Student: Our target is the ubiquitin-like protein NEDD8: MACLVQGRCLFLQTLTGKEIEIDIEPTDKVERIKERVEEKEGIPPQQQRLIYSGKQMNDEKTAADYKIQGGSVLHLVLALRGGGLR

The starting design is a 94-residue minibinder: SNAEITREFGESFYEASGGSEELTRRFRHNIRRLLARGRDSALFILALFISVAHDFRNDERFLRRLVNVLEDAIDRGLSPAEIIAAIQRLLRAN

Here is the predicted structure of the unmutated complex.
């Protein structure tokens, strides 16, 4: 039986934060998680920054690599400008 | 737990700061202050803060200003929304 991992993504563009529930598998790569966010909110993955446990998540890693479990809360920060901003 | 949040965000900031023990100690102190006011609001603020810190990795001058802005906002009793706005304001100035 597959173990389901449930994540939440919060928008940081407004101070109230919008909560999104996303069903994920432990083997899902972060890039796939960002695609599911895009399906729900229309935000391109390249504009998404997902933060969990103080770490910005790497697209090539999996949910299991970050030990995300059912009920885990991920925070979404929107990239307004490209990396390395001044 | 609040201790785990403080440790993990502190470690992430330590890495972004190029190993600054001073700035990391200040950041952890302020993490605890935010958590005491409410875990959910603290996590919103900390997610933004750490994303900004890594954009300016190893920029000690900017990272010191970032910590100063957070600390000053907490000292003044600003709401989570106002703290987030203060961080965003600093980012736009750079």
């Amino acid at each position: 039986m597959a173990c389901l991992v449930q994540g939440r993504c919060l928008f940081l563009q407004t101070l109230t934060g919008k909560e999104i529930e996303i069903d994920i598998e432990p083997t899902d790569k972060v890039e796939r998680i960002k695609e599911r966010v895009e399906e729900k909110e229309g935000i391109p993955p390249q504009q998404q920054r997902l933060i969990y446990s103080g770490k910005q998540m790497n697209d090539e890693k999996t949910a299991a690599d970050y030990k995300i479990q059912g009920g885990s809360v991920l925070h979404l920060v929107l990239a307004l400008r490209g990396g390395g901003l001044r | 737990s609040n201790a785990e949040i403080t440790r993990e965000f502190g470690e992430s900031f330590y890495e972004a700061s190029g190993g600054s023990e001073e700035l990391t100690r200040r950041f952890r102190h302020n993490i605890r202050r935010l958590l005491a006011r409410g875990r959910d609001s603290a996590l919103f603020i900390l997610a933004l803060f750490i994303s900004v810190a890594h954009d300016f990795r190893n920029d000690e001058r900017f990272l010191r200003r970032l910590v100063n802005v957070l600390e000053d906002a907490i000292d003044r009793g600003l709401s989570p929304a106002e703290i987030i706005a203060a961080i965003q304001r600093l980012l736009r100035a750079n």

Where do they meet?

Tutor: Binder helix 3 lies across target strands that present Ile51, His75, Val77 and the charged Arg49, while helix 1 meets the target loop at Ser53 and Gly54. All structures here are model-generated, and the effects on binding are predicted from them, not measured.

Student: What happens with I50S/I84L?

Tutor: Ile50 in helix 3 rests against target Ile51, while Ile84 in helix 5 has no steady contact. The mutant is a far poorer predicted binder than the start, and the model cannot place it reliably. A small polar serine may leave target Ile51 uncovered, but the two mutations are not tested separately.

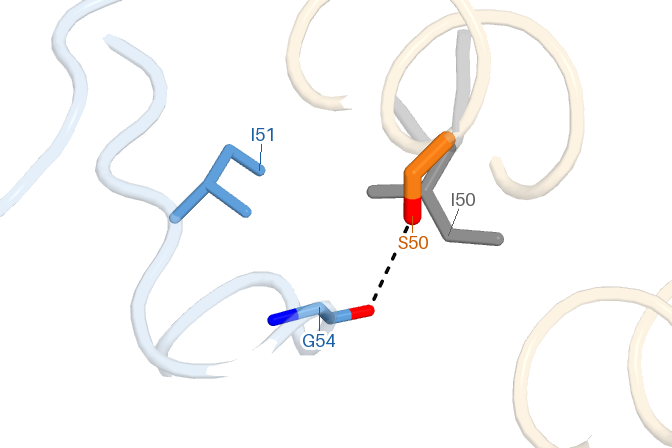
I50S near target Ile51 and Gly54, with the old side chain gray, the new one orange and target residues blue. Each close-up shows one of several predicted models, with close polar atoms joined by dashes; a bond that most other predictions lack is treated as absent in the text.

Student: And A47I/N94Y?

Tutor: Ala47 in helix 3 sits against target Ile51 and His75, and the binder's terminal Asn94 has no regular partner. This pair underperforms badly in silico, with no dependable binding position. Isoleucine may be too large for the space alanine fills, though the tyrosine could contribute.

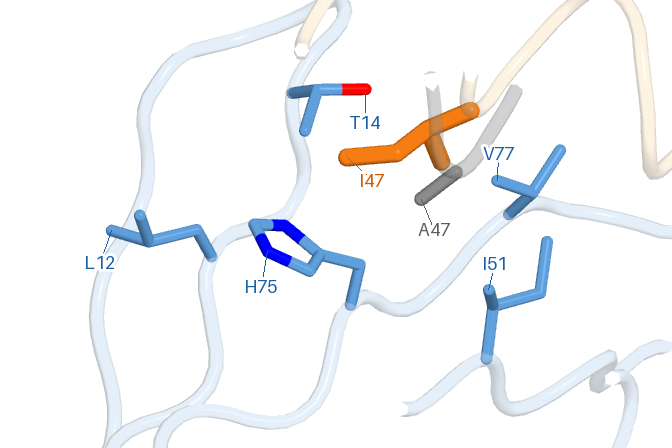
A47I among target Leu12, Thr14, Ile51, His75 and Val77.

Student: What does E82D do?

Tutor: Glu82 in helix 5 makes no lasting contact with NEDD8. By the model, the mutant is about as likely to bind as the start. Aspartate keeps the charge and also stays off the target, which probably explains it.

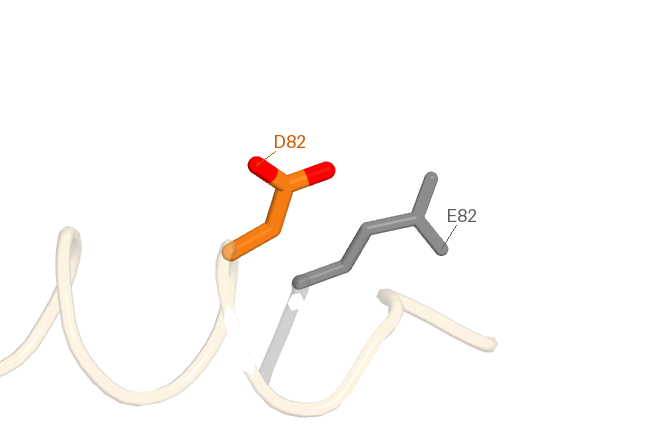
E82D, with no target residue close enough to draw.

Student: How about P80A?

Tutor: Pro80, also in helix 5, lies outside the interface. Performance in silico is essentially unchanged. Alanine finds no partner, and a new hydrogen bond from the binder's Asn94 backbone to target Arg81 brings no evident benefit.

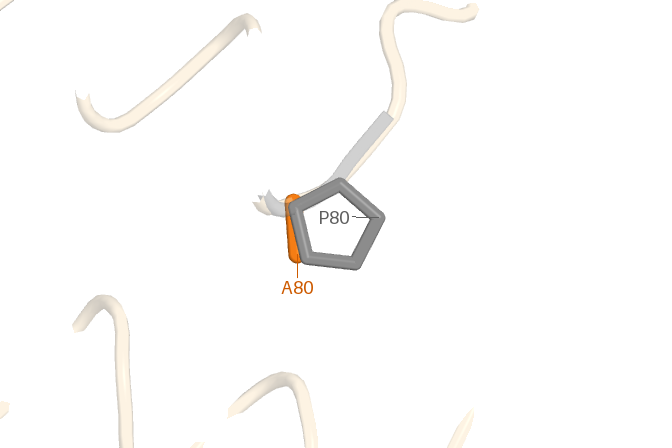
P80A, with no target residue in drawing range.

Student: And F56E?

Tutor: Phe56 belongs to helix 3 but has no steady hold on the target. The mutant is a comparable predicted binder, so the start remains the running best. Glutamate makes no stable contact either, which may be why such different chemistry is tolerated.

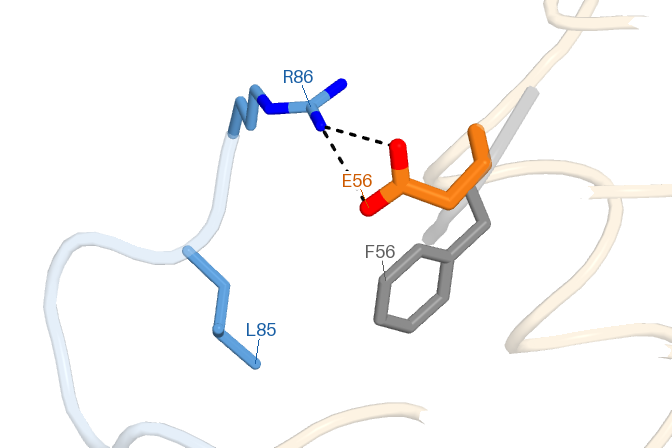
F56E with target Leu85 and Arg86.

Student: What comes of E8L/Q88F?

Tutor: Glu8 in helix 1 touches and hydrogen-bonds to target Ser53, while Gln88 in helix 5 has no consistent contact. The model makes this mutant far less likely to bind and gives it no clear placement. Leucine cannot form that hydrogen bond, but the bulky phenylalanine could also be responsible.

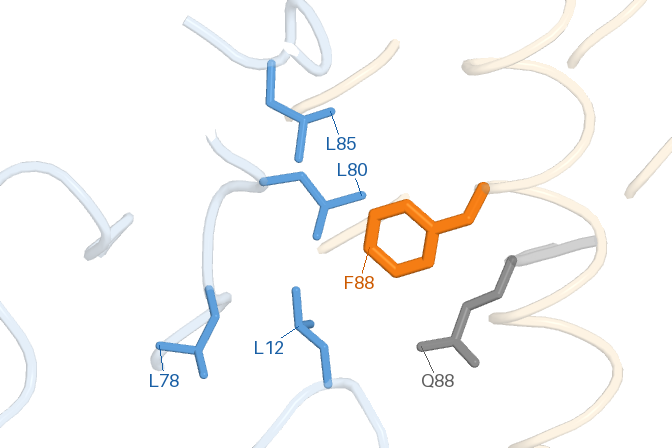
Q88F near target Leu12, Leu78, Leu80 and Leu85.

Student: And F9L/Q88M?

Tutor: Phe9 in helix 1 lies against target Ile51 and Gly54, and binder Gln88 is again unengaged. The result is a much poorer predicted binder whose position is uncertain. Leucine may fail to cover the patch as a flat ring does, although methionine's share is unknown.

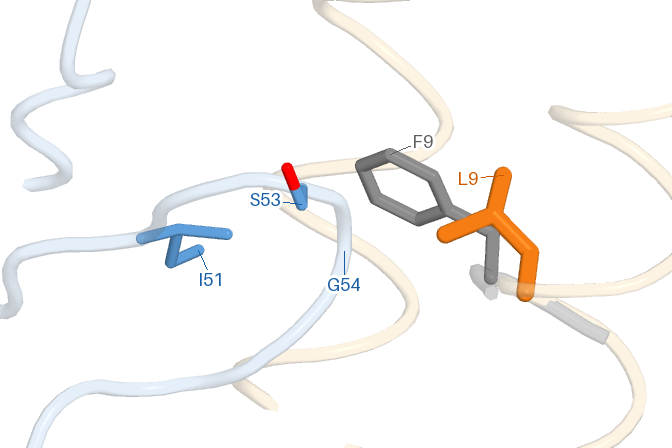
F9L beside target Ile51, Ser53 and Gly54.

Student: What about A47W/S51W?

Tutor: Binder Ala47 touches target Ile51 and His75. One helical turn along, Ser51 hydrogen-bonds to target Arg49 and meets Val77. The mutant underperforms severely in silico, and no convincing complex emerges. Two tryptophans probably overfill the middle of the interface, but neither can be blamed alone.

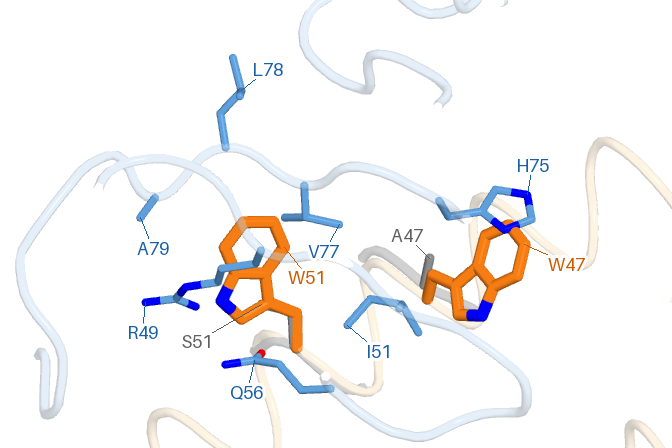
A47W/S51W laid onto the earlier design's pose, near target Arg49, Ile51, Gln56, His75 and Val77.

Student: How does F44R fare?

Tutor: Phe44 in helix 3 contacts target Leu10, Leu12, Gly17 and His75. The mutant is a far better predicted binder and becomes the running best. Arg44 lies along target Gln13, Leu15 and Gly17, hydrogen-bonding to Gln13 and the Leu15 backbone.

The binder also shifts. Its Leu48 reaches target Leu15, its Leu91 meets target Leu85, and its Gln88 hydrogen-bonds to the Leu85 backbone, while its Ser51 leaves target Val77. Arginine's long reach and hydrogen-bond donors seem to anchor an orientation that brings helix 5 into play.

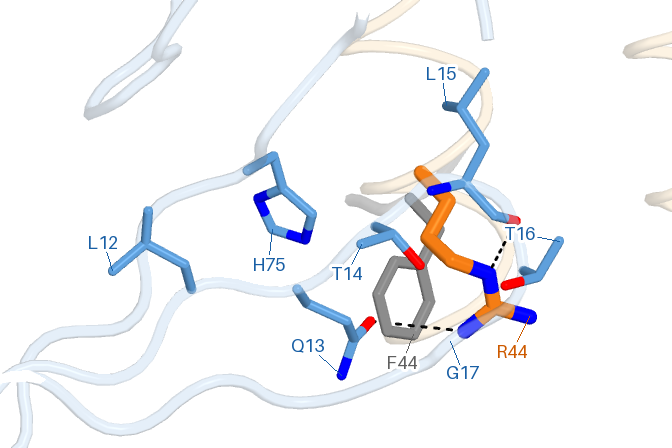
F44R with target Leu12 through Gly17 and His75.

Student: With Arg44 carried forward, what does L43Q do?

Tutor: Leu43 in helix 3 leans on target His75. By the model, this mutant is less likely to bind than the running best. Glutamine still touches His75, but binder Arg44 loses its hydrogen bond to target Gln13. Leucine's nonpolar bulk may seat this part of the helix better.

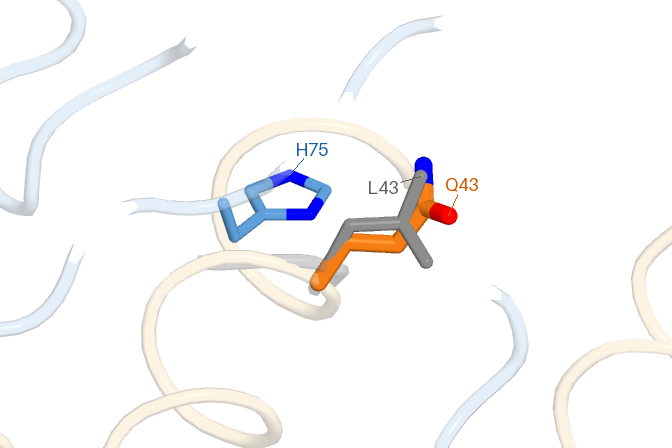
L43Q beside target His75.

Student: And E8K/D55P?

Tutor: Binder Glu8 touches target Ser53, and Asp55 in helix 3 forms a salt bridge with target Arg49. The pair underperforms heavily in silico, leaving the docking unresolved. Proline removes the bridging charge and may distort the helix, while lysine reverses another charge, so either could matter.

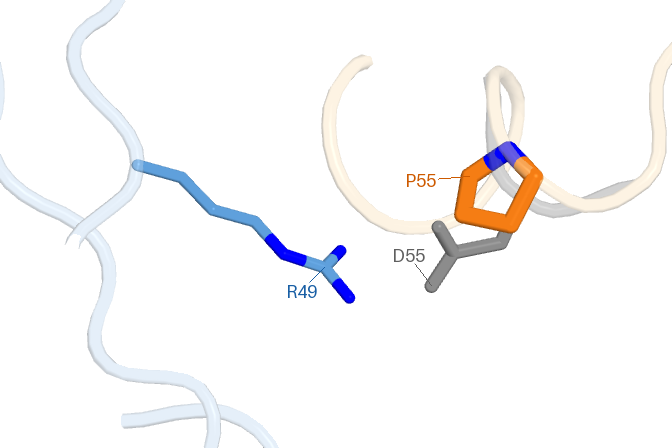
D55P laid onto the earlier design's pose, with target Arg49.

Student: What about R44F/D55Q?

Tutor: Binder Arg44 hydrogen-bonds to target Gln13 and the Leu15 backbone, while binder Asp55 pairs with target Arg49. This is a far poorer predicted binder, with no trustworthy placement. Phenylalanine cannot donate those bonds and glutamine lacks the charge, so two polar anchors are probably lost together.

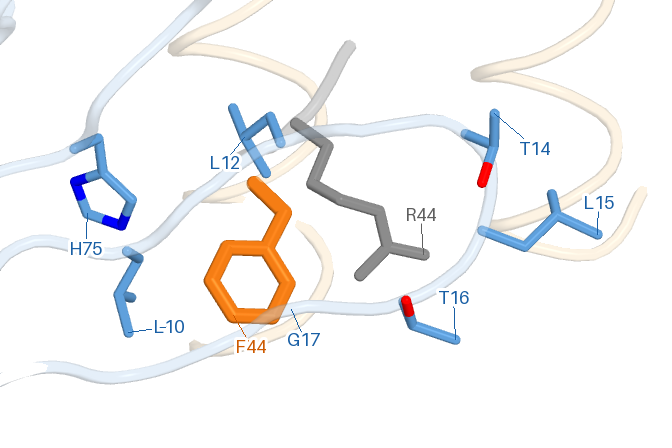
R44F near target Leu10, Leu12, Leu15, Gly17 and His75.

Student: What happens with F9Y?

Tutor: Binder Phe9 covers target Ile51 and Gly54. The mutant is about level with the running best in silico and is not kept. Tyrosine retains both contacts and adds target Ser53, while binder Ile50 loses touch with target Ile51. Either aromatic ring appears to suit this spot.

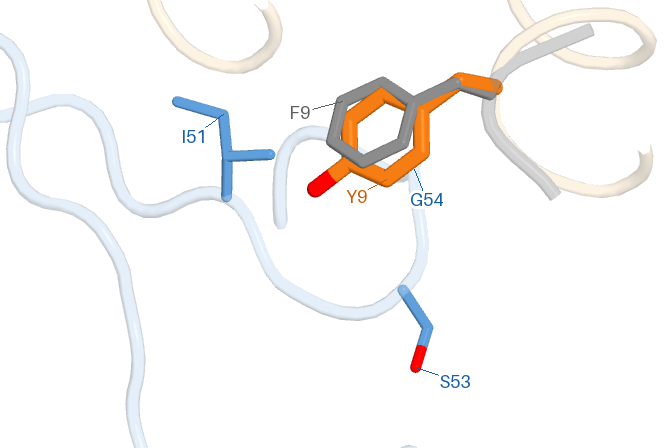
F9Y with target Ile51, Ser53 and Gly54.

Student: And L43V?

Tutor: This again replaces the binder leucine resting on target His75. The mutant is much less likely to bind, by the model. Valine keeps that contact, but binder Phe9 comes off target Ile51. Since valine is nonpolar too, leucine's length and shape probably count as well as its hydrophobicity.

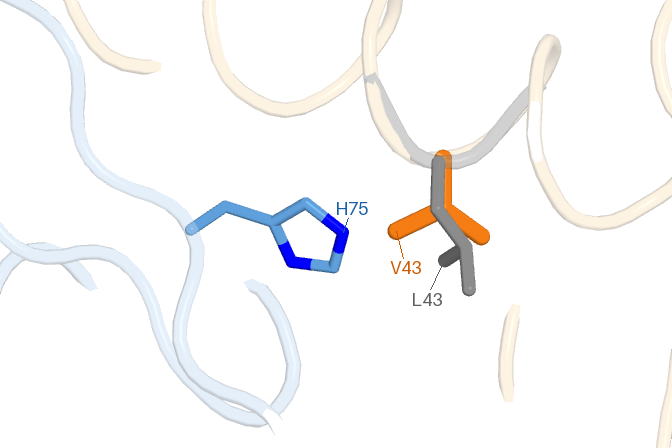
L43V next to target His75.

Student: How does L48K do?

Tutor: Leu48 in helix 3 touches both Leu15 and Leu85 of the target. The mutant underperforms by a wide margin in silico. Lysine keeps only Leu15, binder Arg44 lets go of target Gln13, and binder Gln88 loses its bond to the target's Leu85 backbone. A charge between two leucines likely unsettles the surrounding contacts.

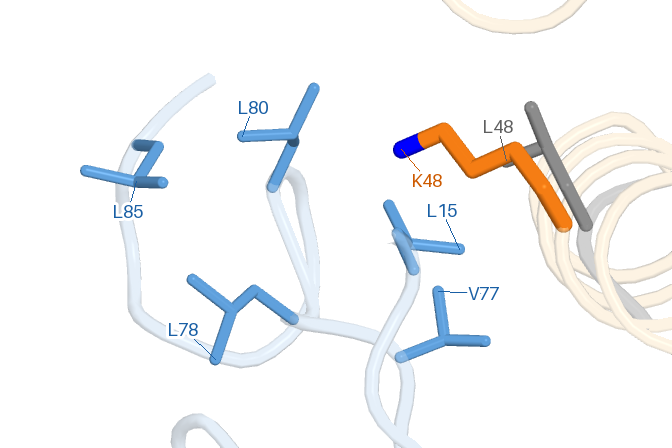
L48K among target Leu15, Val77, Leu78, Leu80 and Leu85.

Student: What about E15D?

Tutor: Glu15 in helix 1 has no regular target partner. The mutant is neither a better nor a poorer predicted binder to any clear degree. Aspartate also stays unengaged, so the shorter side chain presumably matters little.

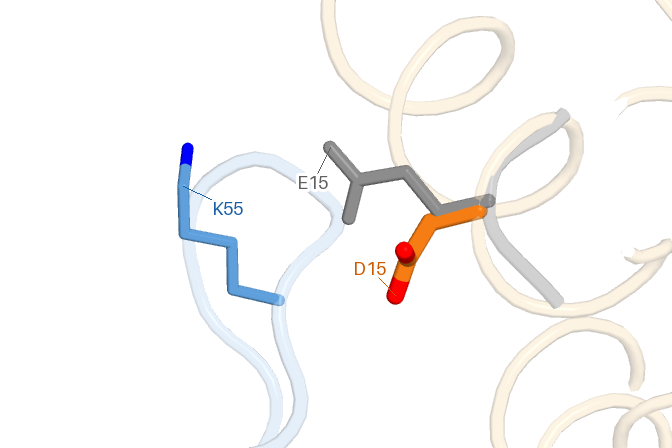
E15D with target Lys55.

Student: And R44H?

Tutor: Binder Arg44 runs along target Gln13, Leu15 and Gly17, hydrogen-bonding to the first two. With histidine, the model finds binding far less likely. The ring only grazes target Gly17 and His75, binder Leu48 loses both target leucines, and binder Gln88 loses its hydrogen bond. Like phenylalanine, histidine seems to lack the reach to bond where arginine does.

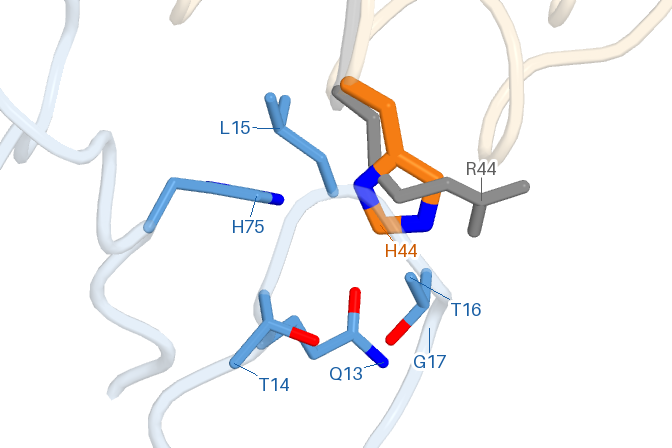
R44H with target Gln13 through Gly17 and His75.

Student: What does F9Y/S51V do?

Tutor: Binder Phe9 contacts target Ile51 and Gly54, and binder Ser51 now hydrogen-bonds to target Arg49 and Gln56. The mutant outperforms the running best in silico, and both mutations are carried forward.

Val51 gives up those bonds and nestles among target Arg49, Ile51, Gln56, Val77 and Leu85. Tyr9 lies on target Ser53 and Gly54, and binder Ser12 settles against Gly54, while binder positions 9 and 50 both leave target Ile51. Because F9Y alone changes little, valine probably drives the gain by filling a largely nonpolar hollow, though the two may cooperate.

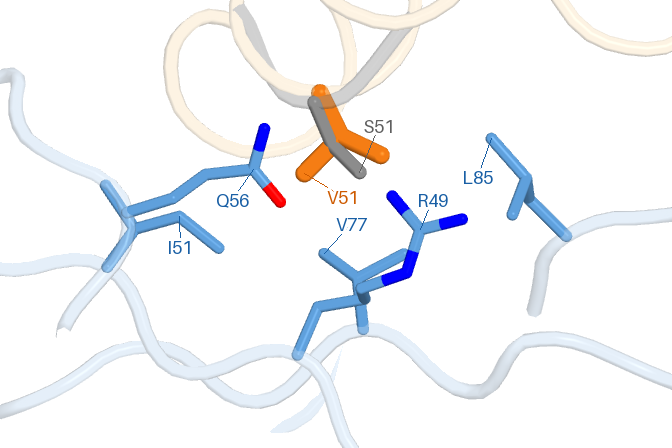
S51V among target Arg49, Ile51, Gln56, Val77 and Leu85.

Student: And L91A?

Tutor: Leu91 in helix 5 presses against target Leu85. The mutant is a poorer predicted binder than the running best. Alanine merely brushes target Leu80 and Leu85, and binder Leu48 and Gln88 both lose Leu85, although binder Tyr9 gains target Ile51. The larger side chain may hold Leu85 where its other partners can reach it.

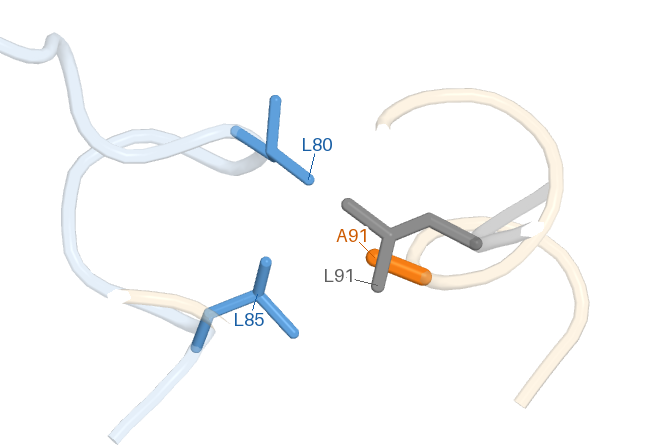
L91A near target Leu80 and Leu85.

Student: Which design ranks highest overall?

Tutor: The one carrying F9Y/F44R/S51V, a far better predicted binder than the start, with a confidently modelled interface: SNAEITREYGESFYEASGGSEELTRRFRHNIRRLLARGRDSALRILALFIVVAHDFRNDERFLRRLVNVLEDAIDRGLSPAEIIAAIQRLLRAN

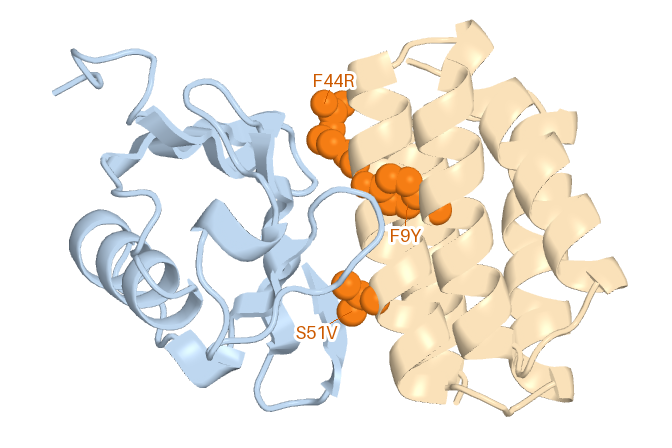
The final complex, with the target pale blue, the binder pale orange and the side chains changed by F9Y/F44R/S51V as orange spheres.

Student: So what does this target want from a binder?

Tutor: On helix 3, the predictions favor arginine at 44 to reach target Gln13 and the Leu15 backbone, and a compact nonpolar valine at 51. They also favor leucine at binder position 43 against target His75, at 48 between target Leu15 and Leu85, and at 91 on Leu85. At binder position 9, phenylalanine and tyrosine both serve.

Less certainly, since the evidence comes from paired mutations, they favor keeping the binder's small Ala47, its Asp55 opposite target Arg49, and its Glu8 beside target Ser53. They argue against phenylalanine or histidine at 44, lysine at 48, glutamine or valine at 43, alanine at 91, and bulky rings at 47 and 51 together. The single mutations away from the interface make little predicted difference.